An arginine on a strand near the N terminus marked the binding site on the target, a RelE/StbE replicon stabilization toxin from Methanosarcinaceae. Around it lay hydrophobic residues and an acidic helix. Variants of a nanobody (VHH) were compared at this site. All complexes were modeled, and all binding outcomes were predictions, not measurements.

Target: MKRVSVRLTPEADEVYEYLISKASYSKQEETILNAFHQKVELIKNDVHYGNPIAKRLIPSEYKSKYGVKNLFRVELPSFWRMLYTLTNGNPDVETLVIVLDITDHKKYDKIFGYKK

Starting nanobody: EVQLVESGGGLVQAGGSLRLSCAASGFTSGIRSMDWYRQAPGKQRVVVASILGVVITDYSNSVKGRFTISRDNAKNTVYLQMNSLKPEDTAVYYCAAFNIPNPFGPEPDYWGQGTQVTVSS

A model of the two together, with the target as the first chain:
């Protein structure tokens, strides 16, 4: 059975660092951070845990910047969302879970082009 | 200049324990994932444990339940606690890290020099 490794893009890492920095004095960010950690554990146990997003709806920036060919969404508290993709690291030993974004609903809508 | 320096290796009897340390320096912001690899004699270097942030950890099946990776952000140090050691764990152990702009890369960008762990039967 392949090992599952979790990685973050620079964009997702910036938000993760923000959540870590705020968690000690903000209940909302603490709740979001704890939920993110819980959801990562669920994904490690079942990499298809998230809701699949149709290939035609995958943002062009993800395709051009990271070569994303599949996309999954996970709901977090306070209308935040986590977006990830699956790829192979070392083909025989590793599946990579790449967290592409951790985002509130406004940034989510921008990512998917729902508002101009 | 990024540097990773391992320590804590040595000779131990089967069933024993060792704690490896990896001191990291020279990183800019954004290095979040650090790994332990090992290379047994005549074998390829393979990952045994990874840590992302402080709490997101992964283990190879061969070490799960016996090894624990942890991180002290204040000291920029990652640890590998190795318990219930077996002769099969004999290897050079390497600390490794990824450059953030390449989260899809199959290989770490930075490596330490390695520390020998030998488990006698």
């Amino acid at each position: 059975m392949k090992r599952v490794s979790v990685r973050l893009t620079p964009e997702a890492d910036e938000v993760y660092e923000y959540l870590i920095s705020k968690a000690s004095y903000s209940k909302q960010e603490e709740t979001i951070l704890n939920a993110f950690h819980q959801k990562v554990e669920l994904i490690k146990n079942d990499v298809h845990y998230g809701n699949p997003i149709a290939k035609r709806l995958i943002p062009s920036e993800y395709k051009s910047k990271y070569g994303v060919k599949n996309l999954f969404r996970v709901e977090l508290p306070s209308f935040w969302r986590m977006l990830y993709t699956l790829t192979n690291g070392n083909p025989d030993v590793e599946t990579l879970v790449i967290v592409l974004d951790i985002t509130d609903h406004k940034k989510y809508d921008k990512i998917f082009g729902y508002k101009k | 200049e990024v540097q990773l320096v391992e320590s804590g290796g040595g000779l131990v009897q089967a069933g024993g324990s060792l704690r490896l340390s990896c001191a990291a320096s020279g990183f800019t912001s954004g290095i979040r994932s650090m790994d332990w690899y090992r290379q047994a004699p005549g074998k390829q270097r393979v990952v045994v444990a990874s840590i992302l942030g402080v709490v997101i950890t992964d283990y190879s099946n061969s070490v799960k339940g016996r090894f624990t990776i942890s991180r002290d952000n204040a000291k920029n140090t990652v640890y590998l606690q190795m318990n219930s050691l077996k002769p099969e764990d004999t290897a050079v152990y390497y600390c490794a890290a990824f450059n953030i702009p390449n989260p899809f890369g199959p290989e770490p960008d930075y490596w330490g020099q390695g520390t020998q762990v030998t488990v006698s039967s």

Numbering ran sequentially along each chain, not by an antibody scheme. In the starting model, CDR1 met target D13 and E17, CDR2 lay against the N-terminal strand and the helix bearing H37, and CDR3 reached from the target arginine, R7, to a patch around Y66. Each variant added two binder mutations to the best design so far.

## Variant 1: I100V and P103V

In CDR3, I100 had grazed target P10 and D13, while P103 rested on L8 and T9. With I100V and P103V in place, predicted binding stayed about level. V100 settled against target P10, but V103 made no lasting contact. Binder D58 switched its salt bridge from target K44 to R3, and binder F104 left target T87. Gains and losses may have canceled, and the starting design was retained.

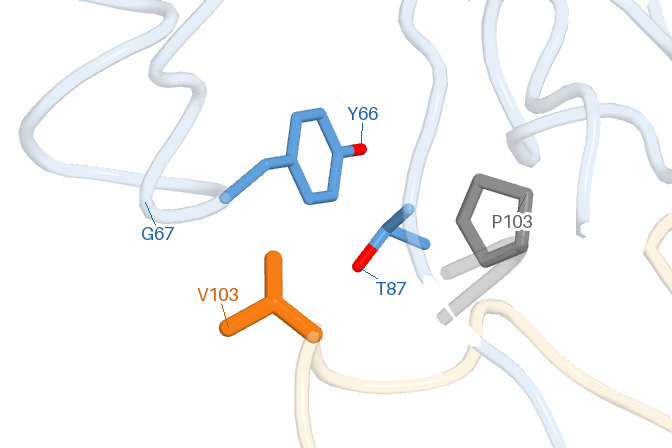
P103V near target Y66, G67 and T87, with the old binder laid onto the new pose (old side chain gray, new orange, target residues blue). Dashes in these pictures mark polar contacts in a single prediction; a bond that most other predictions lack is treated as absent in the text.

## Variant 2: S29F and R32K

In CDR1, S29 had no stable partner, whereas R32 formed salt bridges with target D13 and E17. The binder with S29F and R32K roughly matched the starting design in predicted binding and was not kept. Neither new residue engaged the target steadily, suggesting that those salt bridges were dispensable here.

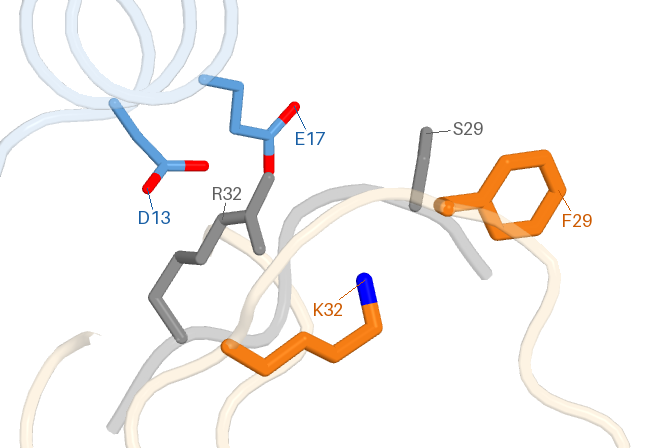
R32K and S29F with target D13 and E17.

## Variant 3: L52F and G53P

In CDR2, L52 had lain against target V6 and L8, and G53 brushed Y16. In this binder, L52F and G53P reduced predicted binding and were dropped. No reliable pose emerged. The larger ring may have crowded the target strand, or proline may have restricted the loop backbone.

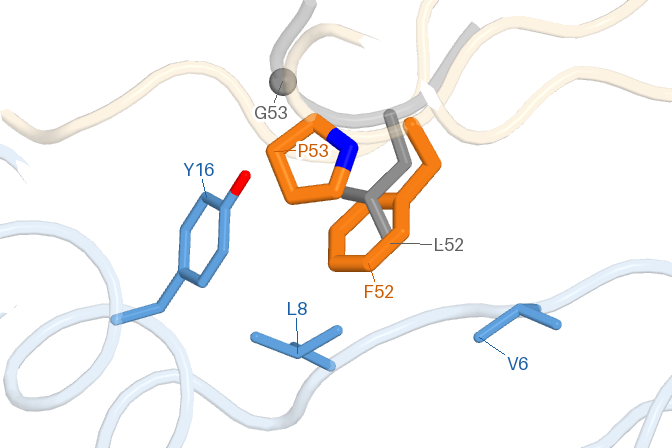
L52F and G53P with target V6, L8 and Y16.

## Variant 4: F98W and G105Q

In CDR3, F98 had leaned on target R7, which G105 only skimmed. With F98W and G105Q in place, modeled binding held about steady, and neither was kept. Both contacts were unchanged, so the extra bulk apparently added little.

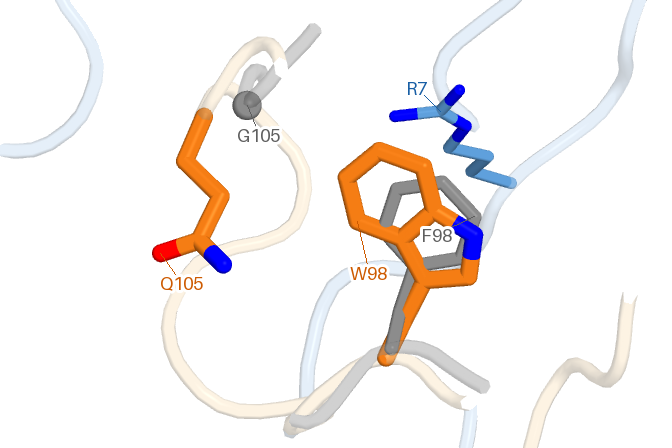
F98W and G105Q with target R7.

## Variant 5: S33H and F98I

S33 in CDR1 had scarcely reached target R7, against which binder F98 rested. The binder with S33H and F98I was predicted to bind about as well as the start and was set aside. H33 contacted target R7 and L8 and hydrogen-bonded to the L8 backbone, without a net benefit. I98 still met R7, suggesting that this contact did not require an aromatic ring.

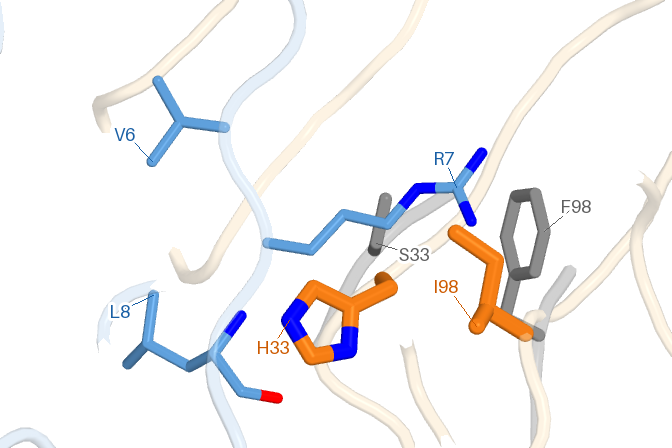
S33H and F98I with target V6, R7 and L8.

## Variant 6: L52I and P103I

Binder L52 had covered target V6 and L8, and binder P103 had covered L8 and T9. Together, L52I and P103I lowered predicted binding and were discarded. The pose was too uncertain to assign contacts. Isoleucine branches close to the backbone and may have fitted poorly at either site, although the similarly branched V103 had been tolerated.

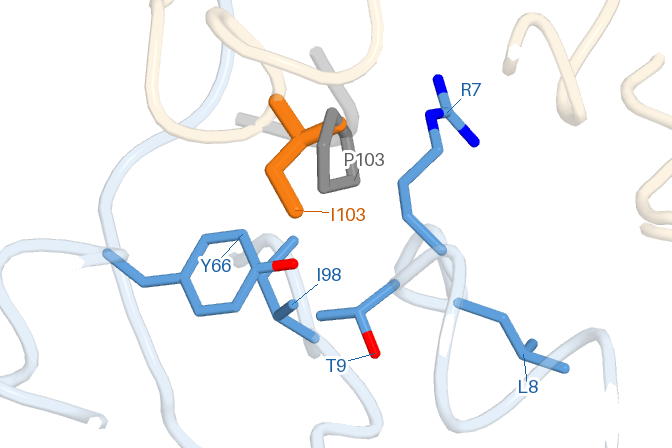
P103I with target R7, L8, T9, Y66 and I98.

## Variant 7: R32K and I100T

Binder R32 had paired with target D13 and E17, while binder I100 lightly touched P10 and D13. With R32K and I100T in place, computed binding stayed about level, leaving the starting design as the best so far. K32 had no steady contact, T100 only grazed target P10, and binder D58 traded target K44 for R3. Neither original side chain appeared essential.

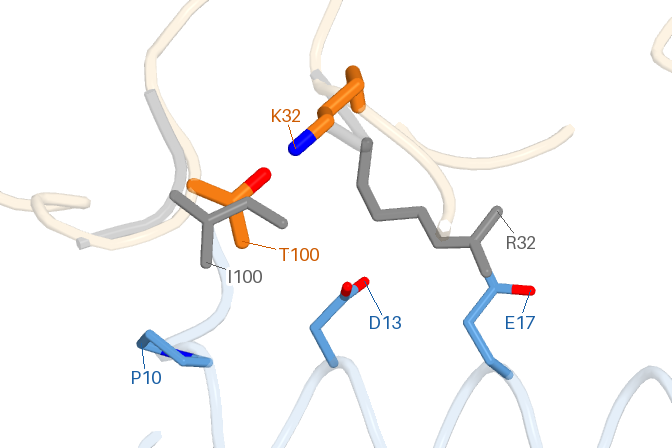
R32K and I100T with target P10, D13 and E17.

## Variant 8: Y59W and P103Y

Y59 in CDR2 had just reached target R3, and binder P103 sat against L8 and T9. The binder with Y59W and P103Y fell far short of the starting design in predicted binding and was dropped. It could not be placed reliably. Either enlarged side chain might have obstructed the approach to the target strand.

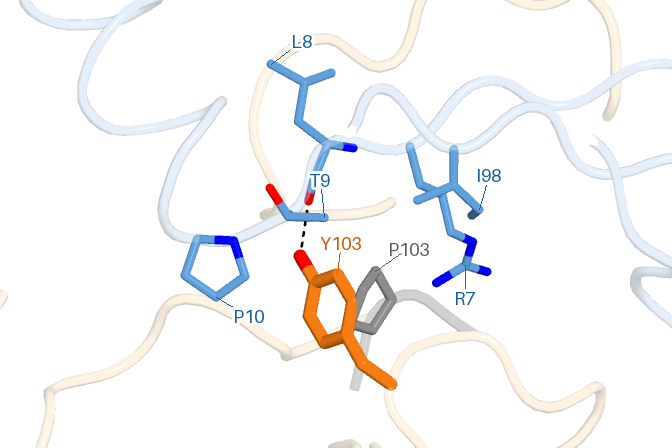
P103Y with target R7, L8, T9, P10 and I98.

## Variant 9: R32K and S33D

Binder R32 had bridged to target D13 and E17, and its neighbor S33 brushed target R7. In this binder, R32K and S33D weakened predicted binding and were not kept. No dependable pose was obtained. Because R32K had been tolerated earlier, the aspartate was the likelier cause, perhaps because it brought negative charge near the acidic helix.

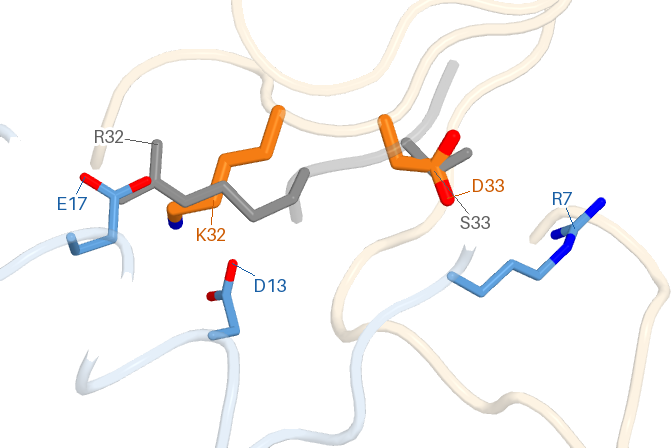
R32K and S33D with target R7, D13 and E17.

## Variant 10: R32K and G105A

Binder R32 had engaged target D13 and E17, while binder G105 made only glancing contact with R7. With R32K and G105A in place, predicted binding rose, and this became the best design so far. The A105 backbone hydrogen-bonded to target R7, and K32 kept the salt bridges this time, although binder D58 lost its bridge to target K44. Alanine, being less flexible than glycine, may have steadied CDR3, but it was not tested alone.

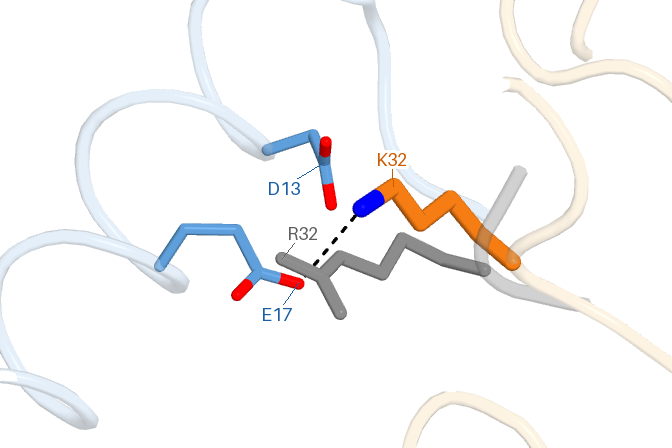
R32K with target D13 and E17.

## Variant 11: P103A and F104L

In the updated binder, P103 had contacted target L8, T9 and I98 and made a backbone hydrogen bond to R7. Binder F104 nestled among target Y66, T85, T87 and I98. The binder with P103A and F104L was predicted to underperform the best design so far and was discarded. A103 kept only the hydrogen bond, and L104 reached only target Y66 and I98. The smaller side chains probably left this surface underfilled.

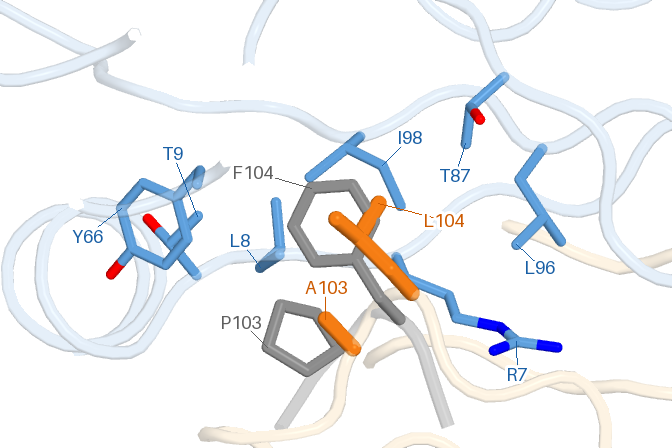
F104L and P103A with target R7, L8, T9, Y66, T87, L96 and I98.

## Variant 12: T57Y and I100M

The backbone of binder T57 had hydrogen-bonded to target K44, and binder I100 by now lay against L8 and D13. In this binder, T57Y and I100M reduced modeled binding and were dropped. Y57 preserved the backbone bond, but M100 lost target L8, and binder K32 no longer pressed against D13. Looser packing around the flexible methionine may have contributed.

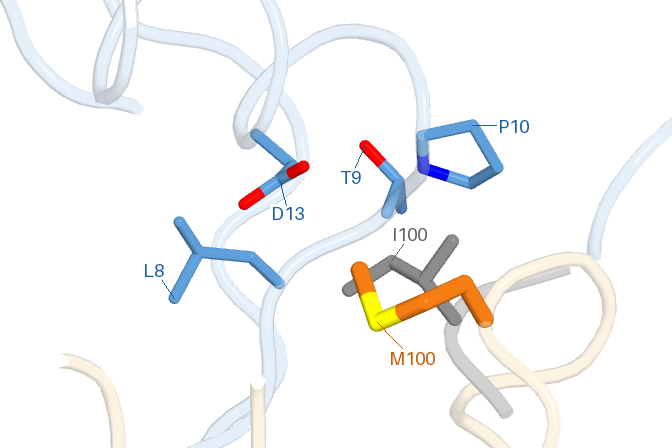
I100M with target L8, T9, P10 and D13.

## Variant 13: D58Q and F104Y

Binder D58 had only skimmed target R3, V4 and K44, while binder F104 occupied the Y66 patch. With D58Q and F104Y in place, predicted binding fell, and neither was kept. Q58 met target S5. Y104 hydrogen-bonded to the target Y66 backbone but lost T85, and binder P103 left target L8. The added hydroxyl may have shifted CDR3, or removing a negative charge near basic target residues may have been costly.

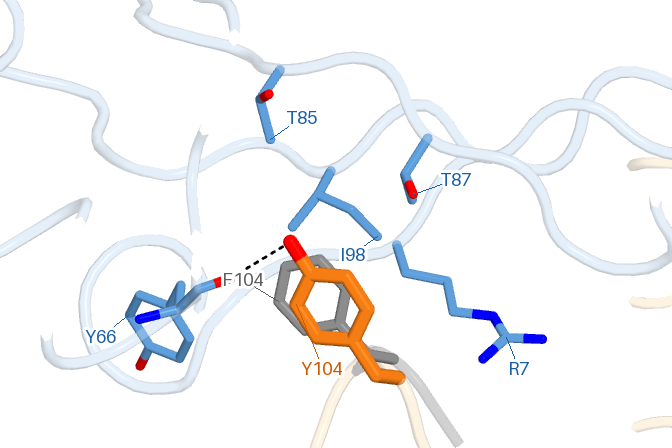
F104Y with target R7, Y66, T85, T87 and I98.

## Variant 14: V55L and I56H

In CDR2, V55 and I56 had both rested on target H37, with I56 also reaching V40. The binder with V55L and I56H trailed the best design so far by a wide margin in predicted binding and was discarded. Its pose was unresolved. A longer side chain and a polar ring may have disrupted a close nonpolar fit against the helix.

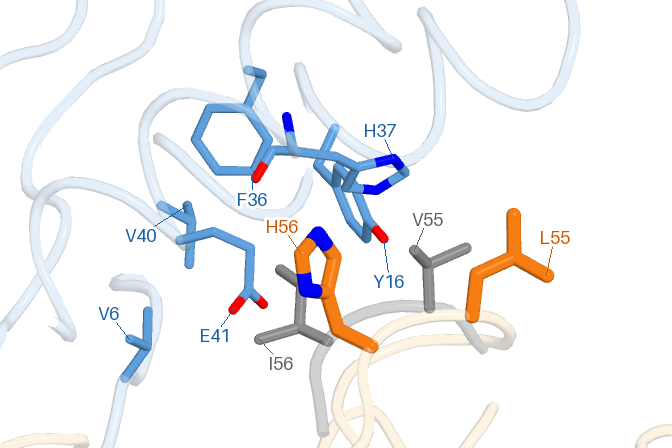
I56H and V55L with target V6, Y16, F36, H37, V40 and E41.

## Variant 15: S33N and P106R

Neither S33 in CDR1 nor P106 in CDR3 had a persistent target contact in the best design so far. In this binder, S33N and P106R greatly boosted predicted binding, and both were carried forward. N33 hydrogen-bonded to the target V6 backbone and lay against R7. R106 bonded to the target N88 backbone and touched G89. Binder D58 regained its salt bridge to target K44, while binder P103 lost L8. Engaging both idle positions probably explained the gain, though their shares could not be separated.

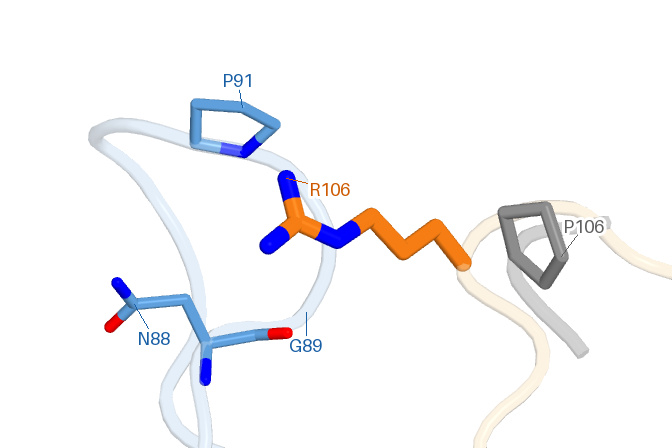
P106R with target N88, G89 and P91.

## Variant 16: P101D and R106L

Binder P101 had grazed target P10, and binder R106 had engaged N88 and G89. With P101D and R106L in place, predicted binding rose, giving a new best design so far. D101 remained peripheral, and L106 stayed against target G89 without the hydrogen bond to N88. Binder I100 gained contact with target L8, while binder P103 lost I98. These contacts did not clearly explain the improvement.

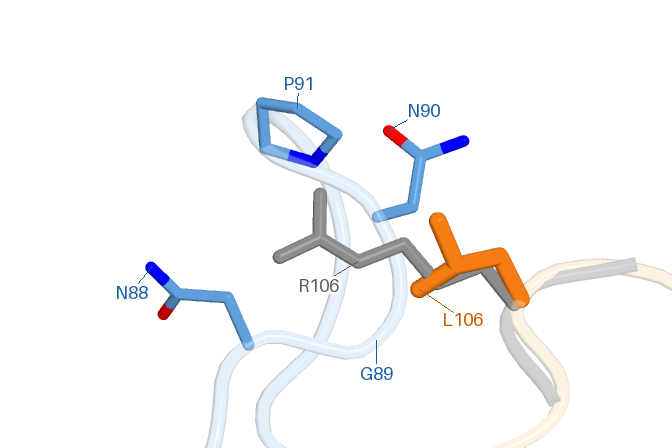
R106L with target N88, G89, N90 and P91.

## Variant 17: S50E and A105Y

S50 in CDR2 had hydrogen-bonded to target R3, and the backbone of binder A105 to R7. The binder with S50E and A105Y roughly matched the best design so far in computed binding and was not adopted. E50 bonded to target S5 instead, Y105 kept the backbone bond, and binder L106 reached target L96. Position 105 probably tolerated the ring because its contact ran through the main chain.

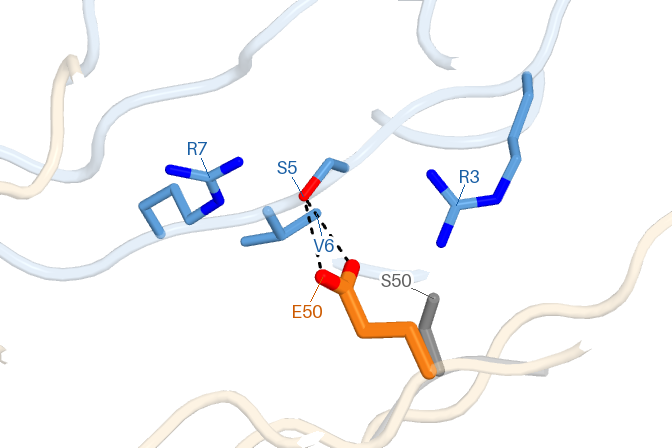
S50E with target R3, S5, V6 and R7.

## Variant 18: N33D and F98Y

Binder N33 had bonded to the target V6 backbone and, like binder F98, leaned on R7. In this binder, N33D and F98Y sharply reduced predicted binding and were rejected. Y98 added a hydrogen bond to target R7, but D33 hardly reached V6 or R7, and binder I100 lost target L8. Aspartate lacks the amide hydrogens of asparagine and cannot donate to a backbone carbonyl. An unsatisfied charge there would also fit the S33D result, although neither aspartate was tested alone.

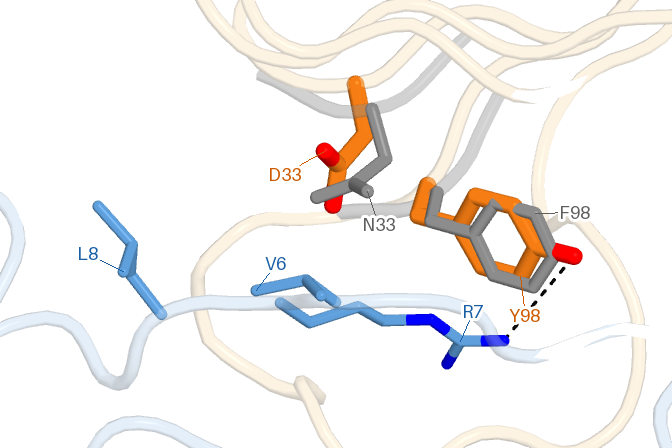
N33D and F98Y with target V6, R7 and L8.

## Final design and target preferences

Variant 16 was the best overall, differing from the start by R32K, S33N, P101D, G105A and P106L. It was predicted to bind far better than the starting design, and its interface was modeled with confidence.

Final nanobody: EVQLVESGGGLVQAGGSLRLSCAASGFTSGIKNMDWYRQAPGKQRVVVASILGVVITDYSNSVKGRFTISRDNAKNTVYLQMNSLKPEDTAVYYCAAFNIDNPFALEPDYWGQGTQVTVSS

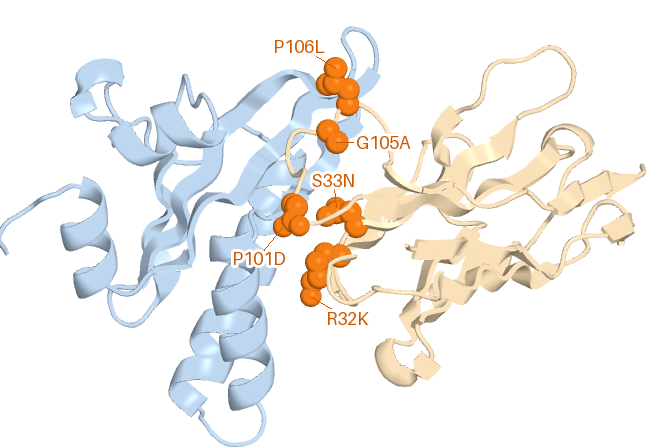
The whole final complex, with the target pale blue, the binder pale orange and side chains that differ from the start as orange spheres.

The predictions favored a binder that lined the target's N-terminal strand with hydrogen bonds. Binder N33 offered a neutral amide to the target V6 backbone, while the backbones of binder P103 and A105 engaged target R7. Closely fitting hydrophobic side chains surrounded these bonds: binder L52 on target V6 and L8, V55 and I56 on the target's H37 helix, I100 between target L8 and D13, F104 in the target's Y66 patch, and L106 on target G89. Complementary charges completed the interface, with binder K32 facing target D13 and E17 and binder D58 near target R3 and K44, though individual salt bridges came and went. Binder positions 98 and 105 accepted varied side chains.

Because mutations came in pairs, the liabilities were inferred. The predictions disfavored aspartate at binder position 33, reshaping of the CDR2 contacts at 52, 55 and 56, a large ring at 103, and replacement of F104. They favored preserving close packing, for which an extra hydrogen bond was no dependable substitute.